# Shaping a minibinder against YfcG

A tryptophan flanked by phenylalanines is the landmark of this site on the disulfide-bond oxidoreductase YfcG. Here a 63-residue minibinder is varied against it, each variant built on the current lead. All structures and binding effects described are computed predictions, with no laboratory measurement behind them.

Target sequence: MRTLFISPNSRSDTVVALVRMLSADVELREVTIARQDGSGSRDPANPHPEGKVPYLVDGADTVRERGAIMLYLTDAYPHAGLGPMPSEAGRGAYLSWLFYYQGVIEPLLILKWADVSHPAITAGLRDFDTMIERLAEPLRRGPWLLGERFSAADMLCSSPFFWFVDMMPSEPAIRDWVARCGERMNADTK

Starting binder: RSFEKIKSLFKSYLPYISDEDADELAESMVDVDPEDFYDEFDAKVRQYRKENPQFNHPLDYLL

A model of the two together, with the target as the first chain:
């Protein structure tokens, strides 16, 4: 039995969409989280050790971090074709985008929001503009990060641009891709 | 852009929005010139989030 702990209007929304698109046999369990406006609180029913979502429980196994959960699920439900399997072409790029999101894209967004800069950050992560160019390069050819096939990498990497309209770059390849991702994910709810 | 595509796009930015509100936002965009579309779209998303705090704070996405 797979159970995904979620809270609406949070990081977990991306993984809820993935579960739907995979037709995954995953129970969704809503918990409360502390919100930026002071509402909500840490929920005793949330098994995440830091009170965050999403969190996946699969028997004795637990998975946290959106990228890890998405990789775990696309590997468990390969028939939907939303992530290259280990033996398939594009697997290396798929892993690279999931880890780039977790290790570079999201941290740079947080730092930009916090208006924080430091030479050590630039040395390790570069900067927001460099990250935007990494995204733009494959998307100028498109239509998706891995080429002709939409994947969970597109879902994960596009997700912050739906929340941060002020951080949407002027680059048309990215703006159009974000819209394509939204259309692709919404087509499965109709 | 068609009404249904505009409505779908608003739902991507405003998950769990009511169907009534999504219709209203989409209707307001049907006659917007293509060159102004995303500027006007972004303004409507910002305004809707301001009026509906549950959609709200971009930092909740990061928490």
């Amino acid at each position: 039995m797979r159970t995904l702990f979620i809270s609406p209007n949070s990081r977990s929304d991306t993984v809820v969409a993935l579960v739907r698109m995979l037709s995954a046999d995953v129970e969704l369990r809503e918990v409360t989280i502390a919100r930026q406006d002071g509402s909500g609180s840490r929920d005793p029913a949330n098994p995440h050790p830091e009170g965050k979502v999403p969190y996946l429980v699969d028997g004795a196994d637990t998975v946290r971090e959106r990228g890890a959960i998405m990789l775990y699920l696309t590997d468990a439900y390969p028939h939907a074709g939303l992530g290259p399997m280990p033996s398939e072409a594009g697997r290396g790029a798929y892993l690279s985008w999931l880890f780039y999101y977790q290790g570079v894209i999201e941290p740079l967004l947080i730092l930009k929001w916090a208006d924080v800069s430091h030479p050590a950050i630039t040395a390790g992560l570069r900067d927001f503009d460099t990250m935007i160019e990494r995204l733009a390069e494959p998307l100028r050819r498109g239509p998706w990060l891995l080429g002709e096939r939409f994947s969970a990498a597109d879902m994960l990497c596009s997700s912050p641009f739906f929340w941060f309209v002020d951080m949407m770059p002027s680059e048309p390849a990215i703006r159009d891709w974000v819209a394509r991702c939204g259309e692709r994910m919404n087509a499965d709810t109709k | 852009r068609s009404f249904e595509k505009i409505k779908s796009l608003f739902k991507s930015y405003l998950p769990y929005i009511s169907d009534e509100d999504a219709d209203e936002l989409a209707e307001s965009m049907v006659d917007v010139d293509p060159e102004d579309f995303y500027d006007e779209f972004d303004a409507k998303v910002r305004q809707y989030r301001k009026e509906n705090p549950q959609f709200n704070h971009p930092l909740d996405y990061l928490l």

At the start, the binder's first and third helices rest against the target's Phe162, Val165, Arg175 and Asn186. Its C-terminal tail runs past the target's Trp163, Trp113, Arg11 and Gln36.

## 1. Y38Q, F41S, L62K, L63F

Predicted affinity is far lower with Y38Q, F41S, L62K and L63F, and the binder's position becomes uncertain. In the starting design, which remains the lead, binder Tyr38 leans on target Arg175 and binder Leu62 on target Ile110 and Phe164. Polar replacements may suit these contacts poorly, but no single change can be blamed.

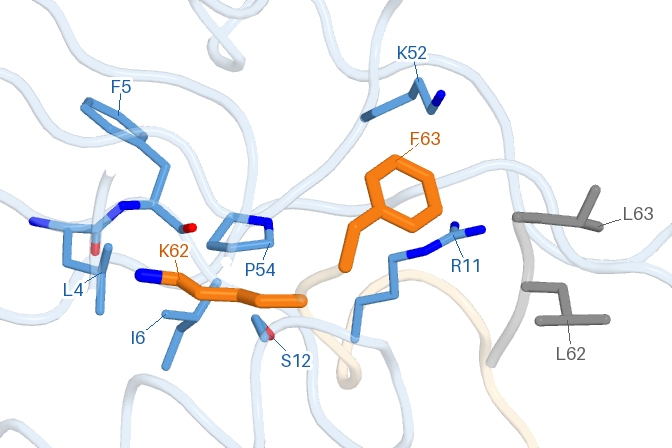
L63F and L62K, overlaid on the earlier pose near target Arg11 and Lys52, with old side chains gray, new ones orange and target residues blue. Dashes in these pictures mark polar contacts in a single prediction; the text goes by what most predictions agree on, which may be fewer bonds.

## 2. K11L, R49Y, L63A

K11L, R49Y and L63A are predicted to impair binding severely. Binder Arg49, in helix 3, donates hydrogen bonds to the target backbone at Phe162 and Trp163, whereas tyrosine finds no lasting partner. In the tail, Ala63 gives up leucine's contact with target Gln36 and its backbone bond to target Arg11. Either loss could matter.

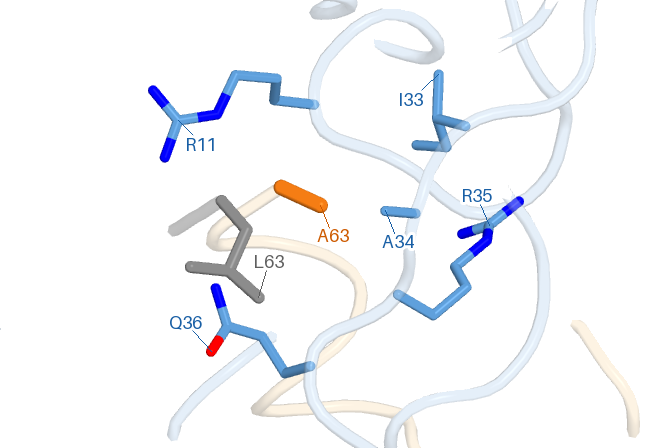
L63A beside target Arg11, Arg35 and Gln36.

## 3. E4D, P15G, L59I, D60Y

The combination of E4D, P15G, L59I and D60Y is expected to reduce affinity sharply. Binder Ile59 keeps leucine's contacts, while Tyr60 trades aspartate's hold on target Arg35 and Gln36 for target Asn9, Ser10 and Trp163. The contacts alone do not explain so large a drop.

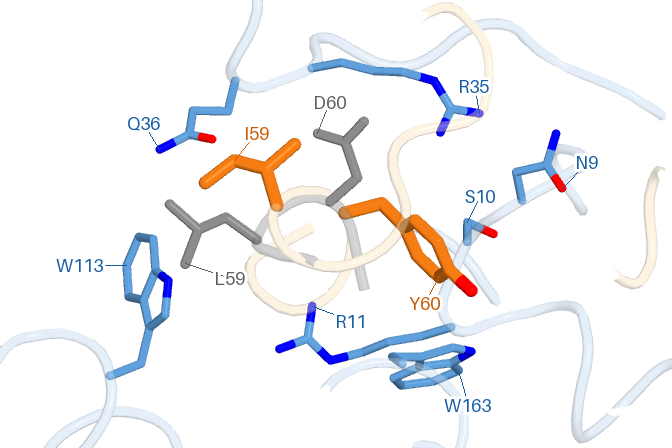
D60Y and L59I among target Asn9, Gln36, Trp113 and Trp163.

## 4. Y16F, Q54M, D60A, Y61F

With Y16F, Q54M, D60A and Y61F, predicted affinity falls steeply and no reliable placement emerges. All four remove polar groups. In the lead, binder Tyr16 hydrogen-bonds to target Asp13 and binder Asp60 to the backbone of target Gln36, so the variant may shed too many such links at once.

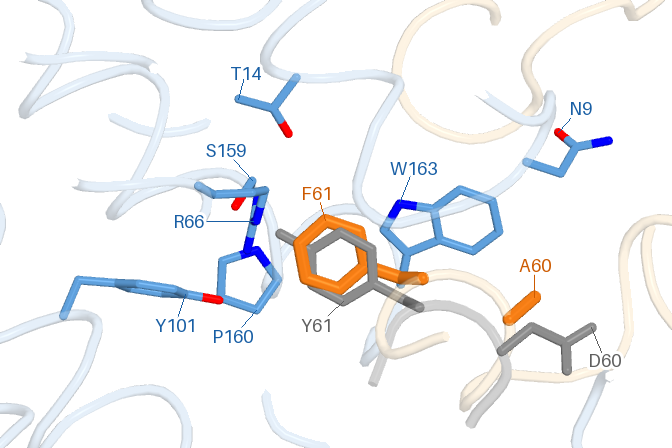
Y61F and D60A near target Asn9, Tyr101 and Trp163.

## 5. P15T, R46K, Q54N, Y61W

P15T, R46K, Q54N and Y61W leave predicted affinity about the same, so the starting design stays. Binder Lys46 preserves arginine's salt bridge to target Asp166. Binder Trp61 extends beyond tyrosine's contact with target Trp163 to reach Tyr101, Glu106 and Phe164, among others. There seems to be room for a bigger ring, though this set brings no net gain.

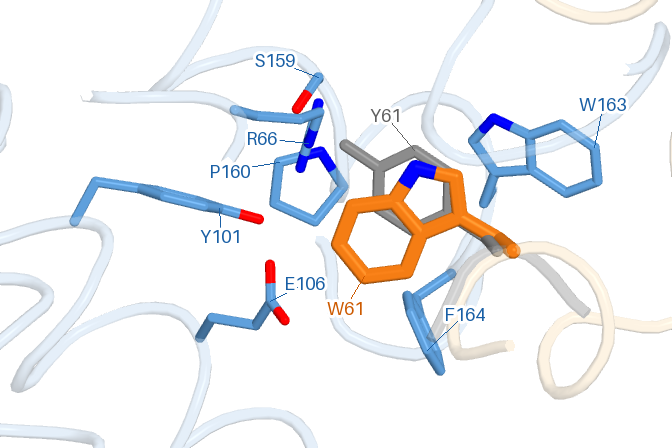
Y61W with target Tyr101, Glu106, Trp163 and Phe164.

## 6. F41Y, L59F, Y61F, L62G

F41Y, L59F, Y61F and L62G are expected to reduce affinity greatly, leaving the binding arrangement in doubt. Glycine removes the binder side chain that covered target Ile110 and Phe164 and makes the tail more flexible. That is one plausible cost among four changes.

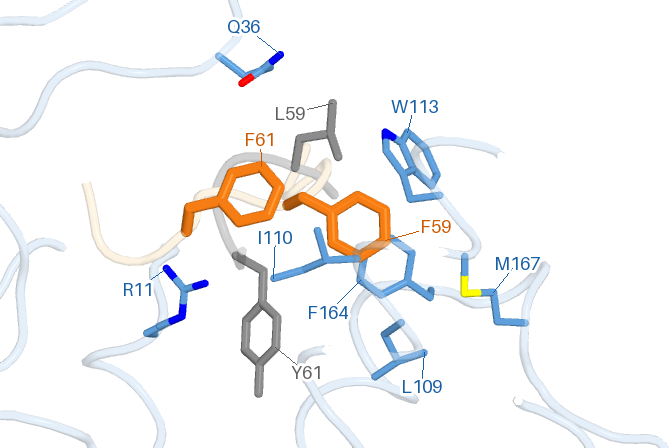
Y61F and L59F, overlaid on the earlier pose near target Gln36, Trp113 and Phe164.

## 7. P15N, F55L, P58F

Predicted affinity is lower for P15N, F55L and P58F. Binder Asn15 gains a hydrogen bond to target Asp13, but Leu55 loses a faint touch on target Asn9 and Trp163. Binder Phe58 keeps proline's contact with target Phe164 while swapping Trp113 for Trp163. These modest shifts leave the cause unclear.

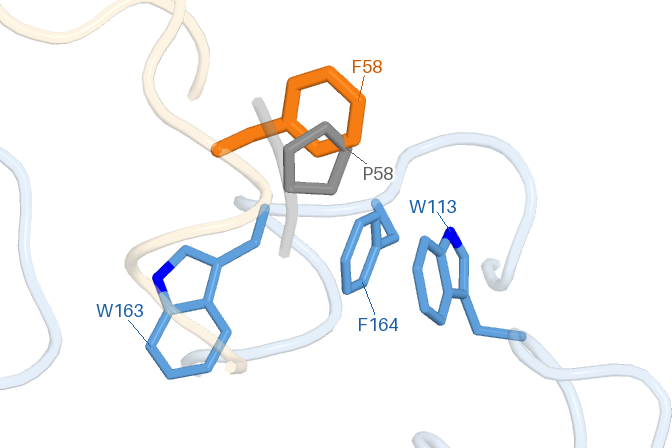
P58F against target Trp113, Trp163 and Phe164.

## 8. S12A, P58H, L59H, L62H

S12A, P58H, L59H and L62H are predicted to improve binding, and this variant becomes the current lead. In helix 1, Ala12 gives up serine's hydrogen bond to target Asn186 but nestles against target Phe162 and Gly182, a spot that plausibly suits a small side chain.

The tail rearranges. Binder His58 leaves the target's Trp113 and Phe164 to hydrogen-bond with its Asp13 and Ser10 backbone. Binder His59 takes over target Phe164, while His62 only grazes target Arg11. Histidine's polar ring may fit this mixed surface, though the credit belongs to the whole set.

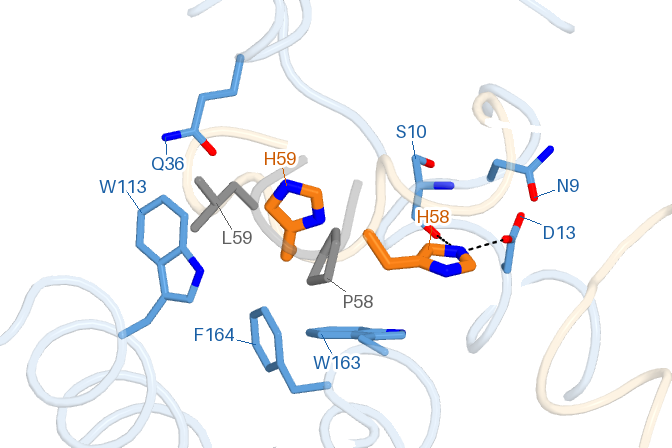
P58H and L59H, with the old binder overlaid on the new pose, near target Ser10, Asp13, Trp163 and Phe164.

## 9. F41L, R49N, H59Y

Predicted affinity is much lower with F41L, R49N and H59Y. Binder Tyr59 moves from target Phe164 to Asn9 and Trp163. Binder Asn49 loses arginine's bonds to the target's Phe162 and Trp163 backbone, probably because it lacks the reach.

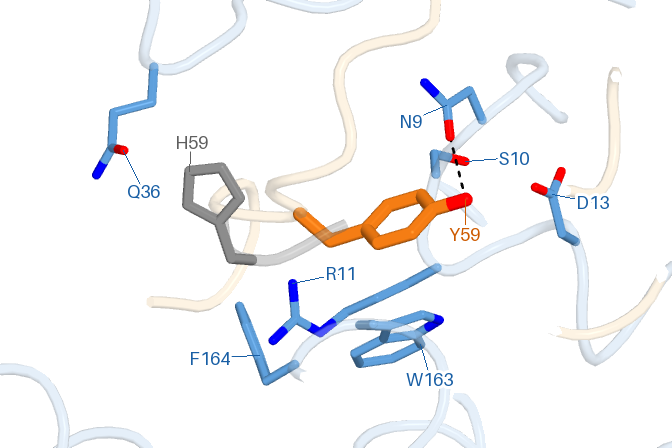
H59Y near target Asn9, Trp163 and Phe164.

## 10. K11E, D19Y, Y38Q, Y61L

K11E, D19Y, Y38Q and Y61L are predicted to impair binding heavily, with no dependable pose. In the current lead, binder Lys11 bonds to the backbone of target Lys190, Tyr38 to target Asp176, and Tyr61 touches target Ile110. Reversing a charge and removing both rings puts all three contacts at risk.

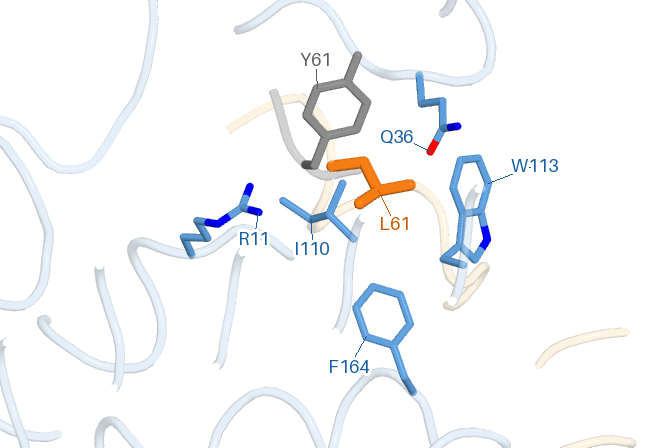
Y61L near target Ile110, Trp113 and Phe164.

## 11. Y13H, R49A, Q54N, Y61F

A large drop in affinity is predicted for Y13H, R49A, Q54N and Y61F, and the placement is again uncertain. Histidine offers less hydrophobic surface than binder Tyr13 lays over target Phe162 and Val165. Alanine cannot supply binder Arg49's hydrogen bonds, so the same target patch may suffer twice.

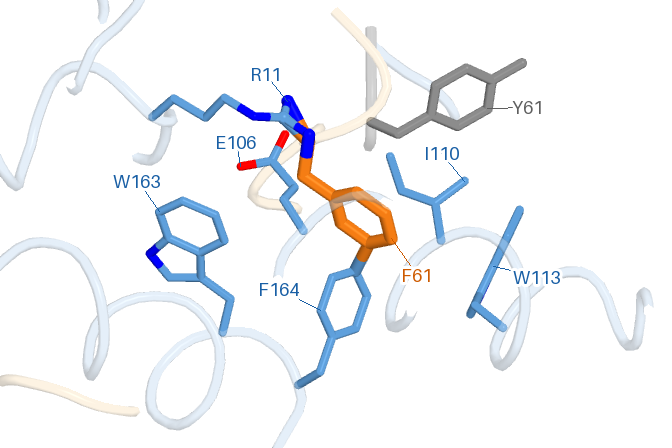
Y61F among target Glu106, Ile110, Trp163 and Phe164.

## 12. Y13I, D60S, L63Q

Y13I, D60S and L63Q are expected to reduce affinity markedly, and the binder cannot be placed with confidence. The changes remove the ring over target Phe162, shorten the side chain bonded to target Gln36, and replace the leucine against target Arg35. Their separate effects are unknown.

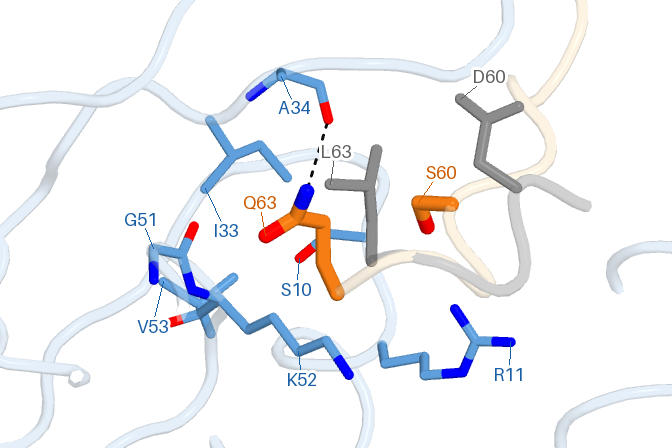
L63Q and D60S near target Arg11, Ile33 and Val53.

## 13. F55Y, H57V, D60Q

Predicted affinity is higher with F55Y, H57V and D60Q, which are all carried forward. Binder position 57 leaves target Arg35, and its new valine sits against target Trp113, Trp163 and Phe164, a natural setting for a nonpolar group. Binder Gln60 exchanges aspartate's bonds to target Arg11 and Gln36 for contact with Asn9, which binder Tyr55 also meets. Binder His58 now pairs backbone to backbone with target Gln36, so the gain may reflect a reseating of the whole tail.

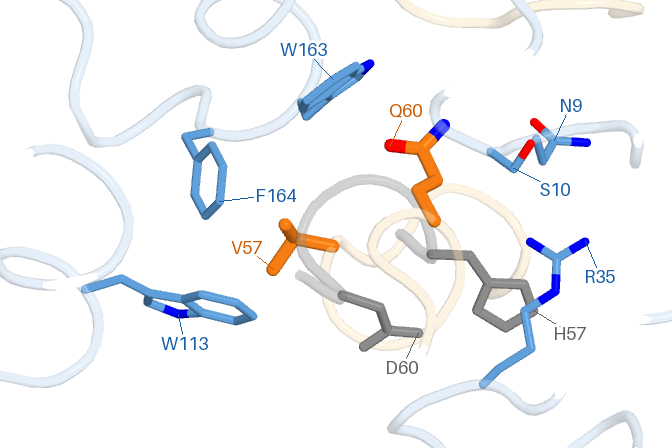
D60Q and H57V, with the old binder overlaid on the new pose, near target Asn9, Trp113, Trp163 and Phe164.

## 14. Y16N, D42E, Q47E

Y16N, D42E and Q47E are expected to enhance affinity, giving a new lead. In helix 3, the longer Glu42 keeps the salt bridge to target Arg175 and also reaches Val165. Binder Asp39 joins in on that arginine, and His62 gains contacts with target Ser10 and Arg11. These additions may outweigh the hydrogen bond to target Asp13 lost with binder Tyr16. Binder Glu47 stays off the interface.

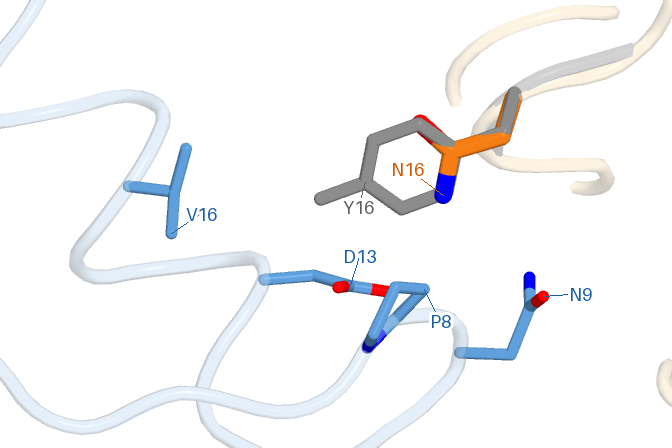
Y16N beside target Pro8, Asn9 and Asp13.

## 15. P15H, R49W, V57M, H62D

P15H, R49W, V57M and H62D are predicted to impair binding substantially. Binder His15 gains a hydrogen bond to target Asp13, and Asp62 a salt bridge to target Arg11, though it loses Arg35 and Val53. Binder Trp49 touches target Val165 but forfeits arginine's backbone bonds, and Met57 retains only Trp163 of the three target rings. The new polar links apparently cannot offset these losses.

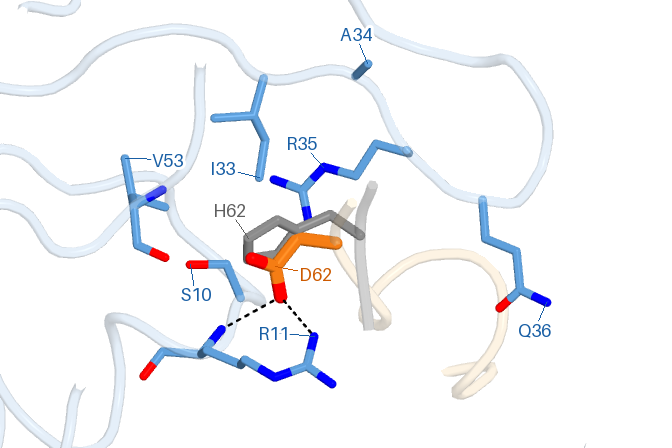
H62D among target Ser10, Arg11, Arg35 and Val53.

## What YfcG wants from a binder

The best design is variant 14, which combines the changes of variants 8, 13 and 14. Its interface is confidently modelled, and its predicted affinity is far higher than the starting binder's.

Final binder: RSFEKIKSLFKAYLPNISDEDADELAESMVDVDPEDFYDEFEAKVREYRKENPQYNVHHQYHL

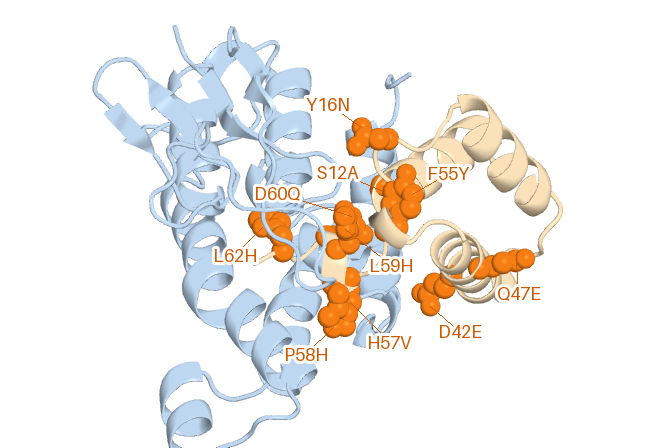
The final complex, with the target pale blue, the binder pale orange and side chains that differ from the start as orange spheres.

Because changes always came in groups, these preferences are inferences. On the binder's helices, the predictions favor a small residue at 12 and tyrosine at 13 against target Phe162. They favor Tyr38 and acids at 39 and 42 around target Arg175, a positive charge at 46 for target Asp166, and Arg49 for the target backbone at Phe162 and Trp163.

In the binder's tail, they favor a compact nonpolar residue at 57 against the target's aromatic cluster, with Gln60 beside target Asn9. Histidines at 58, 59 and 62, along with Leu63, line the target's loops around Arg11 and Gln36. Binder Tyr61 ends up among target Ile110, Trp113, Trp163 and Phe164, hydrogen-bonded to Glu106, so a large ring with a donor seems to suit that position.

The predictions argue against replacing binder Tyr13, Tyr38, Arg49 or Leu63, or putting phenylalanine or leucine at 61. Every variant carrying one of those changes has far lower predicted affinity.